Scientist: The target is the Mut7-C ubiquitin from Thermoflexus: MIEIHLYGDLRRYIGQEDPRQDAVALLPYRPGTTVAEALRDLGVPLEEARHIFINGLYDPEGMRRALREGDRIGVFPQNMTMPHIRLFAPRATREG

The starting binder is a nanobody: EVQLVESGGGLVQAGGSLRLSCVASGIDYSLARMAWYRQPPGNERDWVATINTYGTNYADSVKGRFTVSRDNAKNTLYLQMNSLEPEDTATYYCWDINRGIWGQGTLVTVSS

Here is the predicted structure of the unmutated complex.
């Protein structure tokens, strides 16, 4: 099973507008499918899906990544600013 | 316990039509976010259509031929399939996007 977590205005594509509730769509895992294909299945326009997090980690190539069983995908819109999103990025990868 | 039961499958000639039903059983069931998938013989399950409170979305292969609808009073999701082709032969499943559950499937066979 795949979890697709939609943020910002993308929440409307699964009918969840209440900011107090999670905007999570559950999709069956299908081998060989990508994040982009999963979003298309949900009716999310790919040009609106700017930033992809896979299992909590930002992936700049996430749209093309093949899904794995149990994946949790975070999807942020293009109109959401990078400062709001950076909390999910792996900022602390440097030793310091 | 919630269950999804598909029906309406069968044998139909190319160019024909069928309407599939998916009946949800359980207390306080909602069909707010549902999908149809199909599994052709010897192949994996493919997405067909999604319905939520804001609209419907269809796979390119079925656009213009298939229509998803629901009757919330009857807790029933429908898939109207028109202009059927042999390539539409598959077991059709409904899927609950909120709960992550499948129905049992209903077989559609389209003969040439």
């Amino acid at each position: 099973m795949i979890e697709i977590h939609l943020y910002g205005d993308l929440r409307r594509y699964i009918g969840q507008e209440d900011p107090r509730q999670d905007a999570v769509a559950l999709l069956p895992y299908r081998p060989g499918t990508t994040v982009a294909e999963a979003l298309r299945d949900l009716g999310v326009p790919l040009e609106e899906a700017r930033h992809i997090f896979i299992n909590g980690l930002y992936d700049p190539e996430g749209m093309r990544r093949a899904l794995r069983e149990g994946d949790r995908i975070g999807v942020f819109p293009q109109n959401m600013t990078m400062p709001h999103i950076r909390l999910f990025a792996p900022r602390a990868t440097r030793e310091g | 316990e919630v269950q999804l039961v598909e029906s309406g499958g069968g044998l139909v000639q190319a160019g024909g039509s069928l309407r599939l039903s998916c009946v949800a059983s359980g207390i306080d069931y909602s069909l707010a976010r549902m999908a149809w998938y199909r599994q052709p013989p010897g192949n994996e399950r493919d997405w067909v259509a999604t319905i939520n409170t804001y609209g419907t979305n269809y796979a390119d292969s079925v656009k213009g031929r298939f229509t998803v609808s629901r009757d919330n009073a009857k807790n029933t999701l429908y898939l109207q399939m028109n202009s059927l082709e042999p390539e539409d032969t598959a077991t059709y499943y409904c899927w609950d996007i909120n709960r992550g559950i499948w129905g049992q499937g209903t077989l559609v066979t389209v003969s040439s």

Where do they meet?

Colleague: The site spans two helical patches of the target, Arg12 to Ile14 and Arg40 to Leu42, a strand from Val24 to Leu27, and loop residues such as Gly15, Pro28 and Gly43. Every structure here is computed, and so is every verdict on binding; nothing is measured. Numbering runs sequentially along each chain, with no antibody scheme. Substitutions are always in the binder, and each design is compared with the template, the best one up to that point.

Scientist: Take Asn98Leu in CDR3. The asparagine only grazes the target's Leu26.

Colleague: It is predicted to bind better and becomes the template. Leucine lightly touches the target's Ile14, Val24 and Leu26. These are all nonpolar, so they probably suit a hydrocarbon side chain more than an amide.

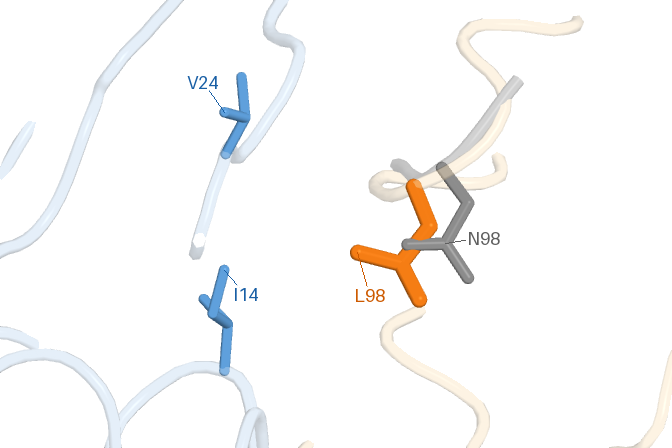
Asn98Leu near the target's Ile14 and Val24, with the old side chain gray, the new one orange and target residues blue. In every panel, a dashed line is a polar contact in that particular model; a bond that most other predictions lack is treated as absent in the text.

Scientist: What about Asn52Phe in CDR2 with Arg99Leu in CDR3? Asn52 brushes the target's Tyr13 and Leu42, and Arg99 brushes its Leu26.

Colleague: That design comes out far behind in the prediction, with no reliable placement on the target. A ring may fit poorly at 52, but either substitution could be responsible.

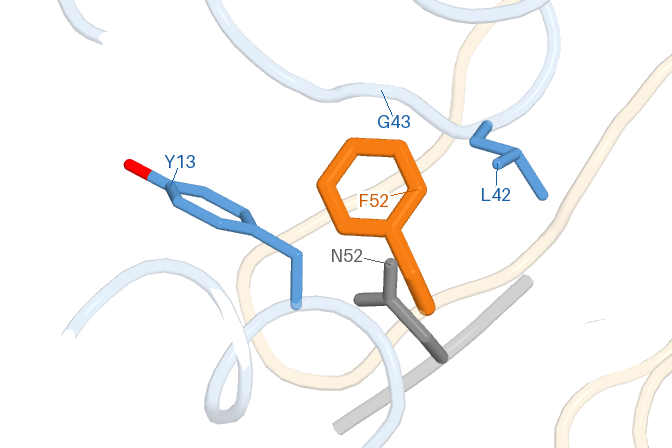
Asn52Phe beside the target's Tyr13, Leu42 and Gly43.

Scientist: Thr50Ile and Asn57Lys are both in CDR2. Thr50 hydrogen-bonds to the target's Asp41 backbone and rests on Leu42, while Asn57 bonds to its Arg40 backbone and touches Gly43.

Colleague: The pair is predicted to bind far worse, and its position is uncertain. Replacing two backbone-bonding side chains at once may loosen the hold on this helix.

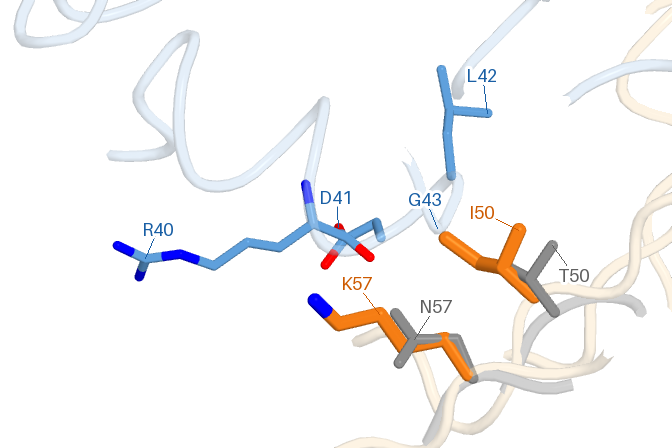
Thr50Ile and Asn57Lys laid onto the template's pose, by the target's Arg40, Asp41, Leu42 and Gly43.

Scientist: And Thr53Ala with Tyr54Val, also in CDR2? Thr53 skims the target's Arg12 and Gly15, and Tyr54 lies against Arg12.

Colleague: This one comes out ahead in the prediction, so both substitutions enter the template. Ala53 forms a backbone-to-backbone hydrogen bond with the target's Tyr13 and touches Ile14, while Val54 meets Arg12 and Tyr13. The binder's Leu98 also settles against Ile14. The loop may sit more closely on the helix, though neither substitution can take the credit alone.

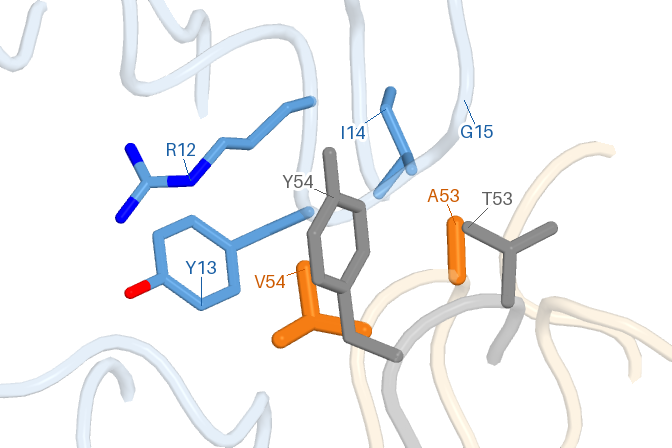
Thr53Ala and Tyr54Val along the target's Arg12, Tyr13, Ile14 and Gly15.

Scientist: Next is Ala53Tyr with Ile97Leu. Ala53 has those Tyr13 and Ile14 contacts. Ile97, in CDR3, touches the target's Ala25 and Leu42 and pairs its backbone with Leu26.

Colleague: Predicted binding is about level, and the template stays. Both backbone bonds survive. Tyr53 adds contact with the target's Gly15, but Leu97 loses Ala25 and Leu98 loses Ile14, so gains and losses may cancel.

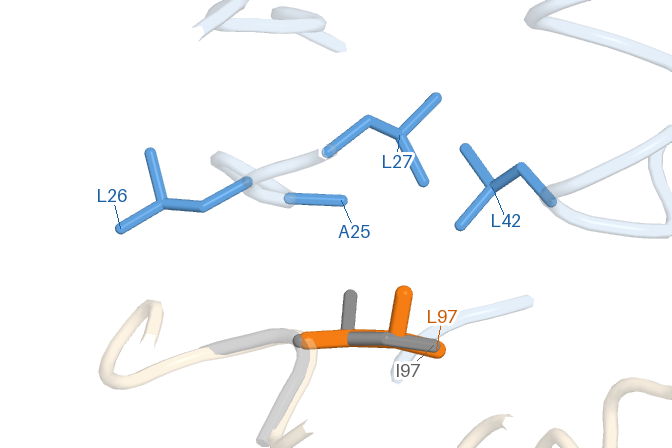
Ile97Leu among the target's Ala25, Leu26, Leu27 and Leu42.

Scientist: What does Asn52Ala do? In this template, Asn52 lies against the target's Tyr13 and hydrogen-bonds to its Leu42 backbone.

Colleague: It is predicted to bind worse. Alanine hardly reaches either residue and has no amide to make the bond. The binder's Trp47 and Ala53 also lose their bonds to the target's Asp41 and Tyr13, suggesting that Asn52 steadies its neighbors across both helices.

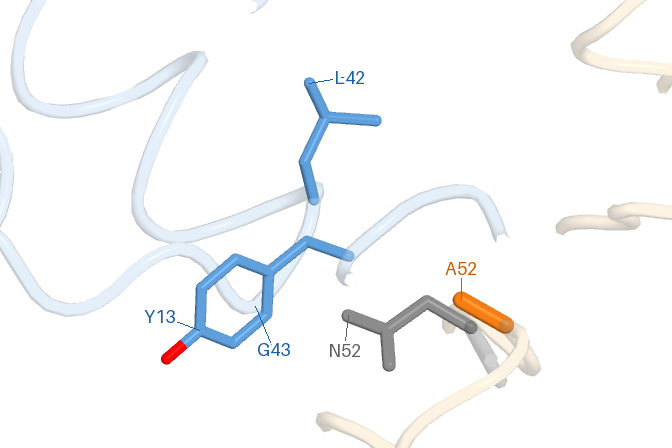
Asn52Ala near the target's Tyr13, Leu42 and Gly43.

Scientist: Consider Arg33Lys with Ala53Val. Arg33, in CDR1, touches the target's Ile14 and bonds to its backbone, and Ala53 holds the Tyr13 backbone and touches Ile14.

Colleague: The prediction puts it behind. Lys33 still touches Ile14 and Val53 meets Ile14 and Gly15, but both hydrogen bonds disappear, which may be the cost. Size alone is an unlikely problem at 53, since tyrosine keeps the bond.

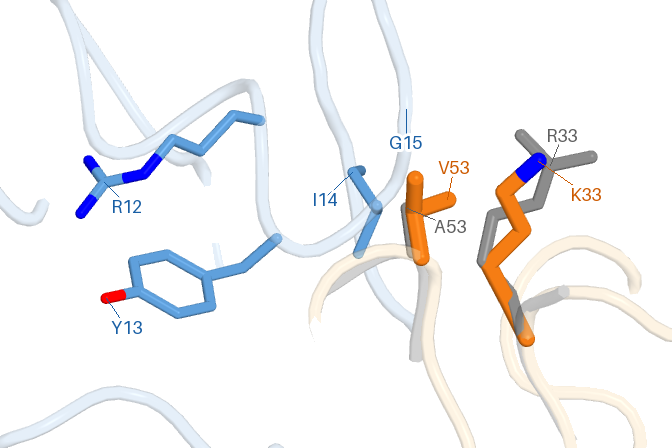
Arg33Lys and Ala53Val by the target's Arg12, Tyr13, Ile14 and Gly15.

Scientist: And Thr50Ile by itself, where threonine bonds to the target's Asp41 backbone and touches Leu42?

Colleague: It is predicted to bind worse. Isoleucine touches both residues but has no hydroxyl, and the binder's Trp47 loses its Asp41 bond too. The binder's Asn57 picks up a bond there, and its Asp46 gains a salt bridge to the target's Arg30, apparently without making up the loss.

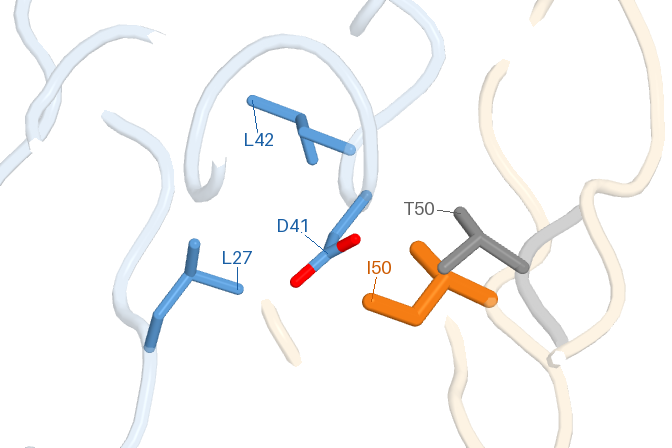
Thr50Ile near the target's Leu27, Asp41 and Leu42.

Scientist: How about Arg33Pro with Val54Tyr? Arg33 holds the target's Ile14, and Val54 rests against its Arg12 and Tyr13.

Colleague: That comes out far behind in the prediction. Tyr54 keeps valine's partners, but Pro33 touches Ile14 without bonding, and the binder's Ala53 loses both its Tyr13 bond and its Ile14 contact. Proline's rigid backbone or tyrosine's bulk may unsettle the neighboring loops.

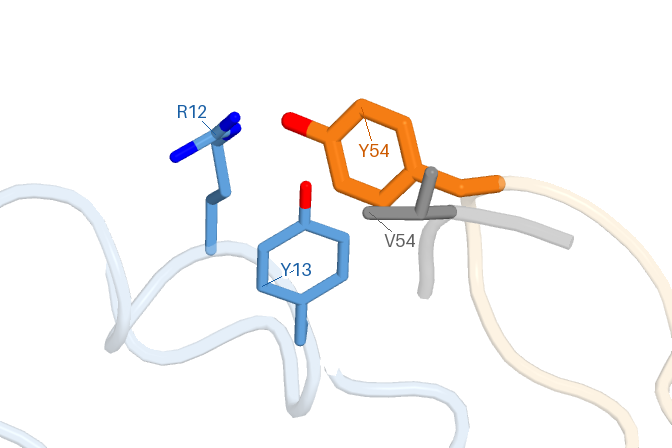
Val54Tyr against the target's Arg12 and Tyr13.

Scientist: Then Arg33Tyr alone, again replacing the residue that touches and bonds to the target's Ile14?

Colleague: It is predicted to bind far worse. Yet tyrosine keeps both interactions and adds the target's Gly15, so the contacts don't explain the drop.

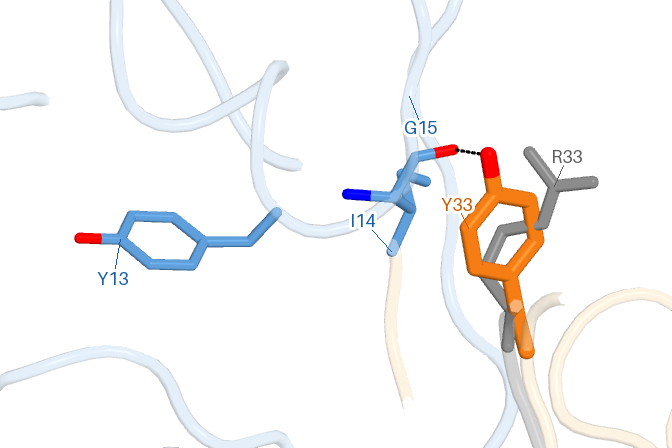
Arg33Tyr beside the target's Tyr13, Ile14 and Gly15.

Scientist: What of Arg33Ile with Ala53Ser? Both old residues touch the target's Ile14, with Arg33 bonding to its backbone and Ala53 to that of Tyr13.

Colleague: The prediction is essentially unchanged, so the template stands. Ile33 touches Ile14 without bonding, while Ser53 keeps the Tyr13 bond and adds one to the target's Gly15 backbone. Either arginine's bond matters little or serine compensates.

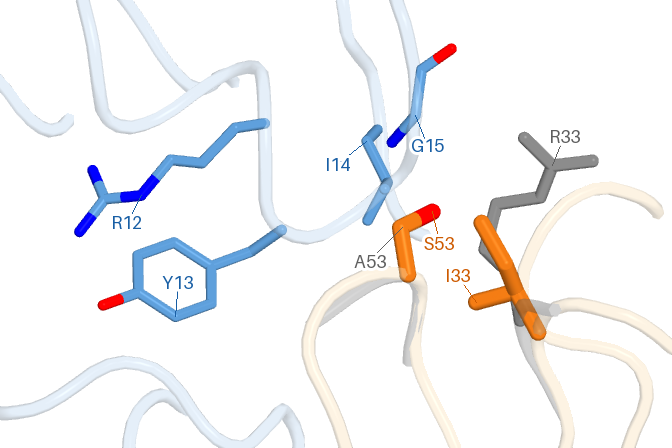
Arg33Ile and Ala53Ser along the target's Arg12, Tyr13, Ile14 and Gly15.

Scientist: In CDR3, take Ile97Val with Gly100Arg. Ile97 touches the target's Ala25 and Leu42 and pairs with Leu26, and Gly100 just grazes its Met1 and Leu26.

Colleague: The design falls far behind in the prediction and finds no dependable binding position. Valine may leave a hydrophobic gap, or arginine may disturb a loop that relies on glycine's flexibility.

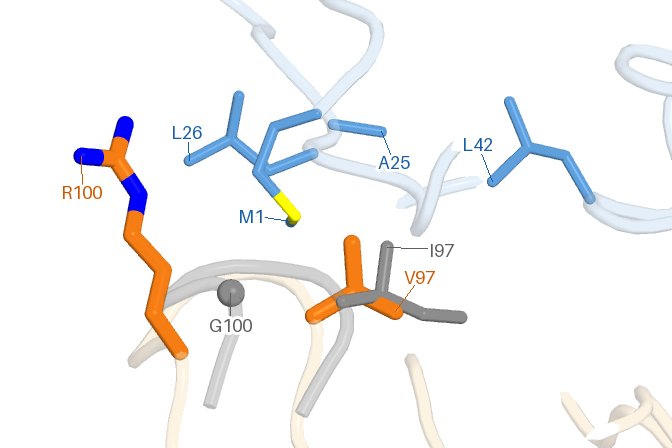
Ile97Val and Gly100Arg near the target's Met1, Ala25, Leu26 and Leu42.

Scientist: And Arg33Tyr with Leu98Thr? Arg33 and Leu98 both lie against the target's Ile14.

Colleague: They are predicted to bind far worse. Tyr33 touches the target's Tyr13 and Ile14 and bonds to the Leu42 backbone, while Thr98 leaves Ile14 and only brushes Leu26. Arg33Tyr alone already gives a large drop, so threonine's share is unclear.

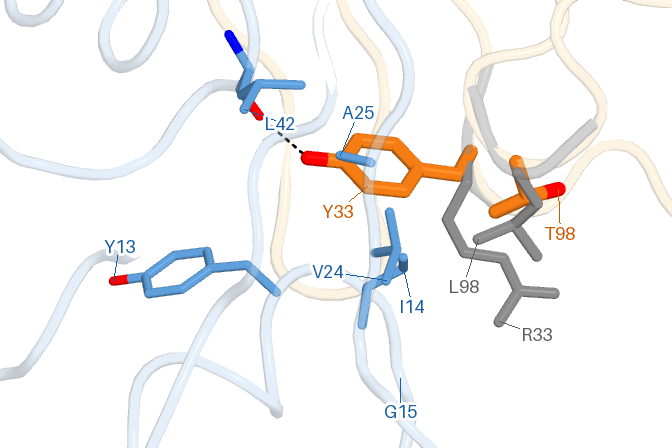
Arg33Tyr and Leu98Thr near the target's Tyr13, Ile14, Val24 and Leu42.

Scientist: What about Leu98Ile with Arg99Pro? Leu98 touches the target's Ile14, and Arg99 has only a glancing contact with Leu26.

Colleague: This also comes out far behind in the prediction. Ile98 loses Ile14 and merely skims the target's Val24 and Leu26, while Pro99 still grazes Leu26. Isoleucine branches closer to the backbone and proline restricts the loop, so either could spoil the reach.

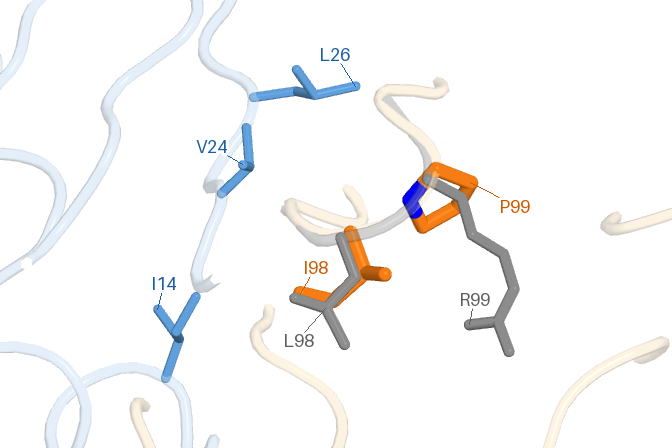
Leu98Ile and Arg99Pro by the target's Ile14, Val24 and Leu26.

Scientist: Now Arg33Ser with Gly100Thr. Arg33 holds the target's Ile14, and Gly100 lies loosely by its Met1 and Leu26.

Colleague: It is predicted to bind far worse. Ser33 bonds to the target's backbone at Tyr13, Ile14 and Gly15, and Thr100 meets Leu26. However, the binder's Thr50 and Asn52 lose their hold on the target's Leu42. New bonds on one helix may come at the other's expense.

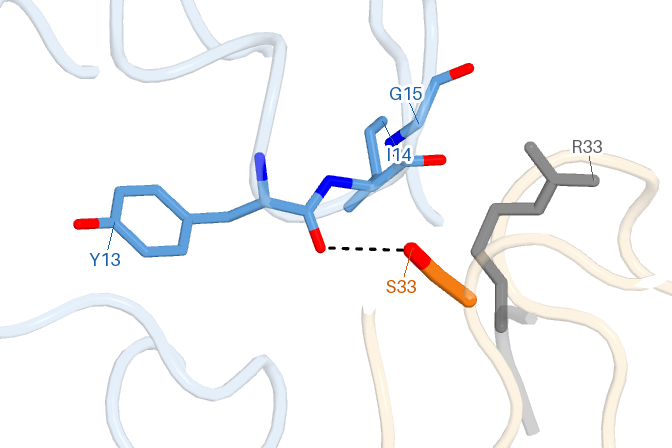
Arg33Ser beside the target's Tyr13, Ile14 and Gly15.

Scientist: Asn52Asp keeps the shape of the residue that touches the target's Tyr13 and bonds to its Leu42 backbone. How does it fare?

Colleague: It lands far behind in the prediction, without a trustworthy placement. Asparagine can donate a hydrogen bond to a backbone carbonyl, whereas charged aspartate cannot and would probably be repelled.

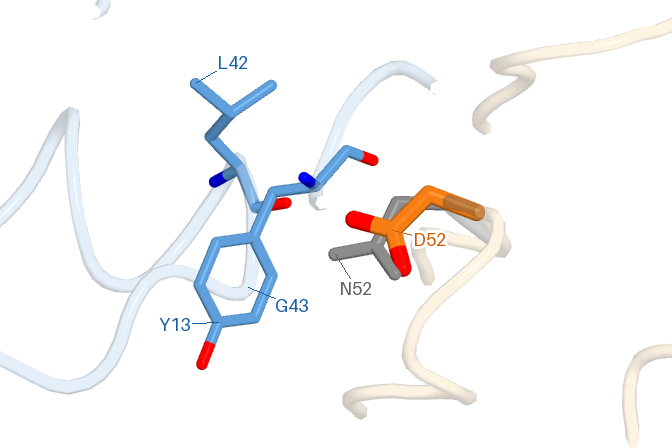
Asn52Asp laid onto the template's pose, near the target's Tyr13, Leu42 and Gly43.

Scientist: And Asp28Gly in CDR1, where aspartate has no persistent contact with the target?

Colleague: Predicted binding stays about the same, and the template is kept. Glycine makes no lasting contact either, as expected for a position away from the interface.

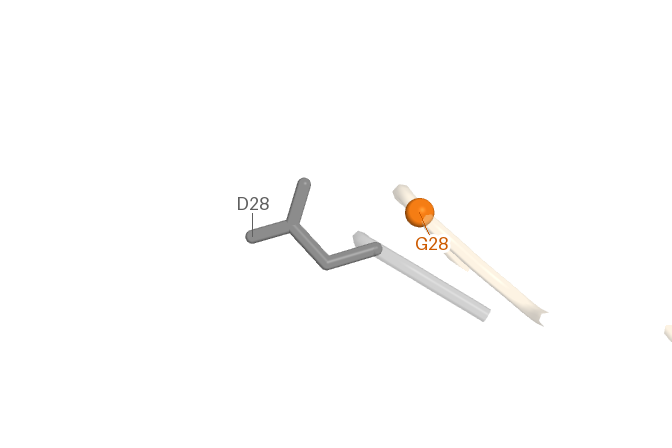
Asp28Gly, with no target residue close enough to draw.

Scientist: Also in CDR1, what about Ala32Lys with Arg33Ala? Ala32 has no steady partner, and Arg33 touches and bonds to the target's Ile14.

Colleague: The pair is predicted to bind better and becomes the template. Lys32 lies against the target's Gly15 and bonds to its backbone, while Ala33 keeps the Ile14 contact. The polar anchor seems to move along by a residue, leaving a small nonpolar group against Ile14, though the two effects can't be separated.

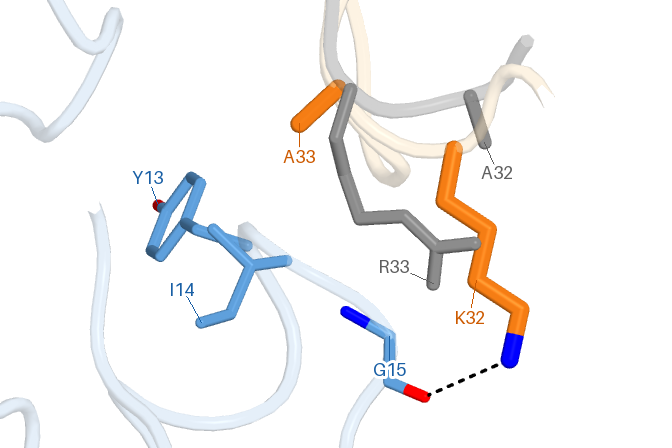
Ala32Lys and Arg33Ala by the target's Tyr13, Ile14 and Gly15.

Scientist: What about Asn52Leu? Asn52 now touches the target's Tyr13 and bonds to the backbone of both Leu42 and Gly43.

Colleague: It comes out far behind in the prediction. Leucine touches all three but bonds to none. Similar bulk apparently can't replace the amide, and leucine may cover backbone groups while leaving them without partners.

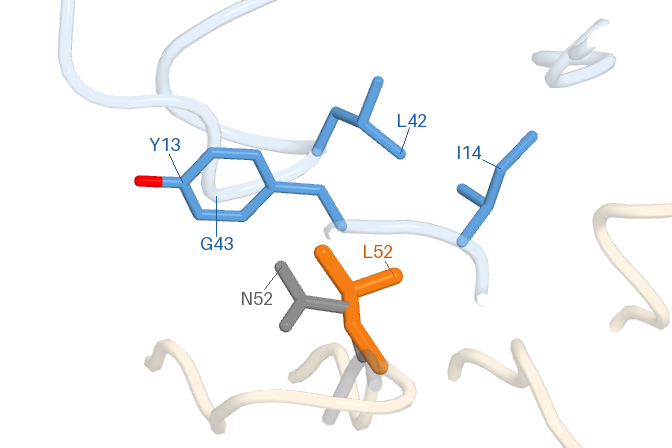
Asn52Leu among the target's Tyr13, Ile14, Leu42 and Gly43.

Scientist: So which design is best overall?

Colleague: The one carrying Ala32Lys, Arg33Ala, Thr53Ala, Tyr54Val and Asn98Leu. It is predicted to bind far better than the start, with a confidently modelled interface.

Its sequence is: EVQLVESGGGLVQAGGSLRLSCVASGIDYSLKAMAWYRQPPGNERDWVATINAVGTNYADSVKGRFTVSRDNAKNTLYLQMNSLEPEDTATYYCWDILRGIWGQGTLVTVSS

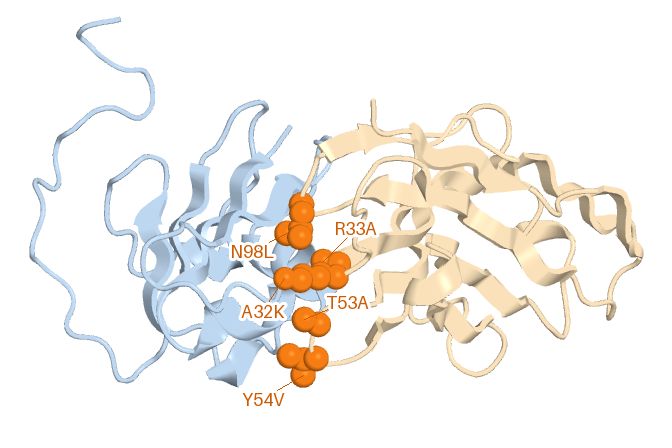
The whole final complex, with the target pale blue, the binder pale orange and side chains that differ from the start as orange spheres.

Scientist: What does this target want from a binder?

Colleague: The predictions favor hydrogen bonds to its backbone, surrounded by nonpolar contact. At the target's Arg40 to Gly43, that means neutral polar side chains: the binder's Asn52 most clearly, Thr50, and probably Asn57, with Trp47 alongside. Along the target's Arg12 to Gly15, they favor the binder's Lys32 with a small Ala33, compact Ala53 and Val54, and Leu98 reaching Ile14. The target's strand and Pro28 are covered by the binder's Ile97 and its aromatic Trp95, Tyr37 and Trp102, though those aromatics are never varied.

The predictions disfavor alanine, aspartate or leucine at binder position 52, isoleucine at 50 and tyrosine at 33. Proline at 33 or 99 and replacements for Gly100 are also suspect, but appear only in pairs. Extra contacts alone don't ensure better predicted binding, so the safer choice is one that preserves the hold on both helices and the strand together.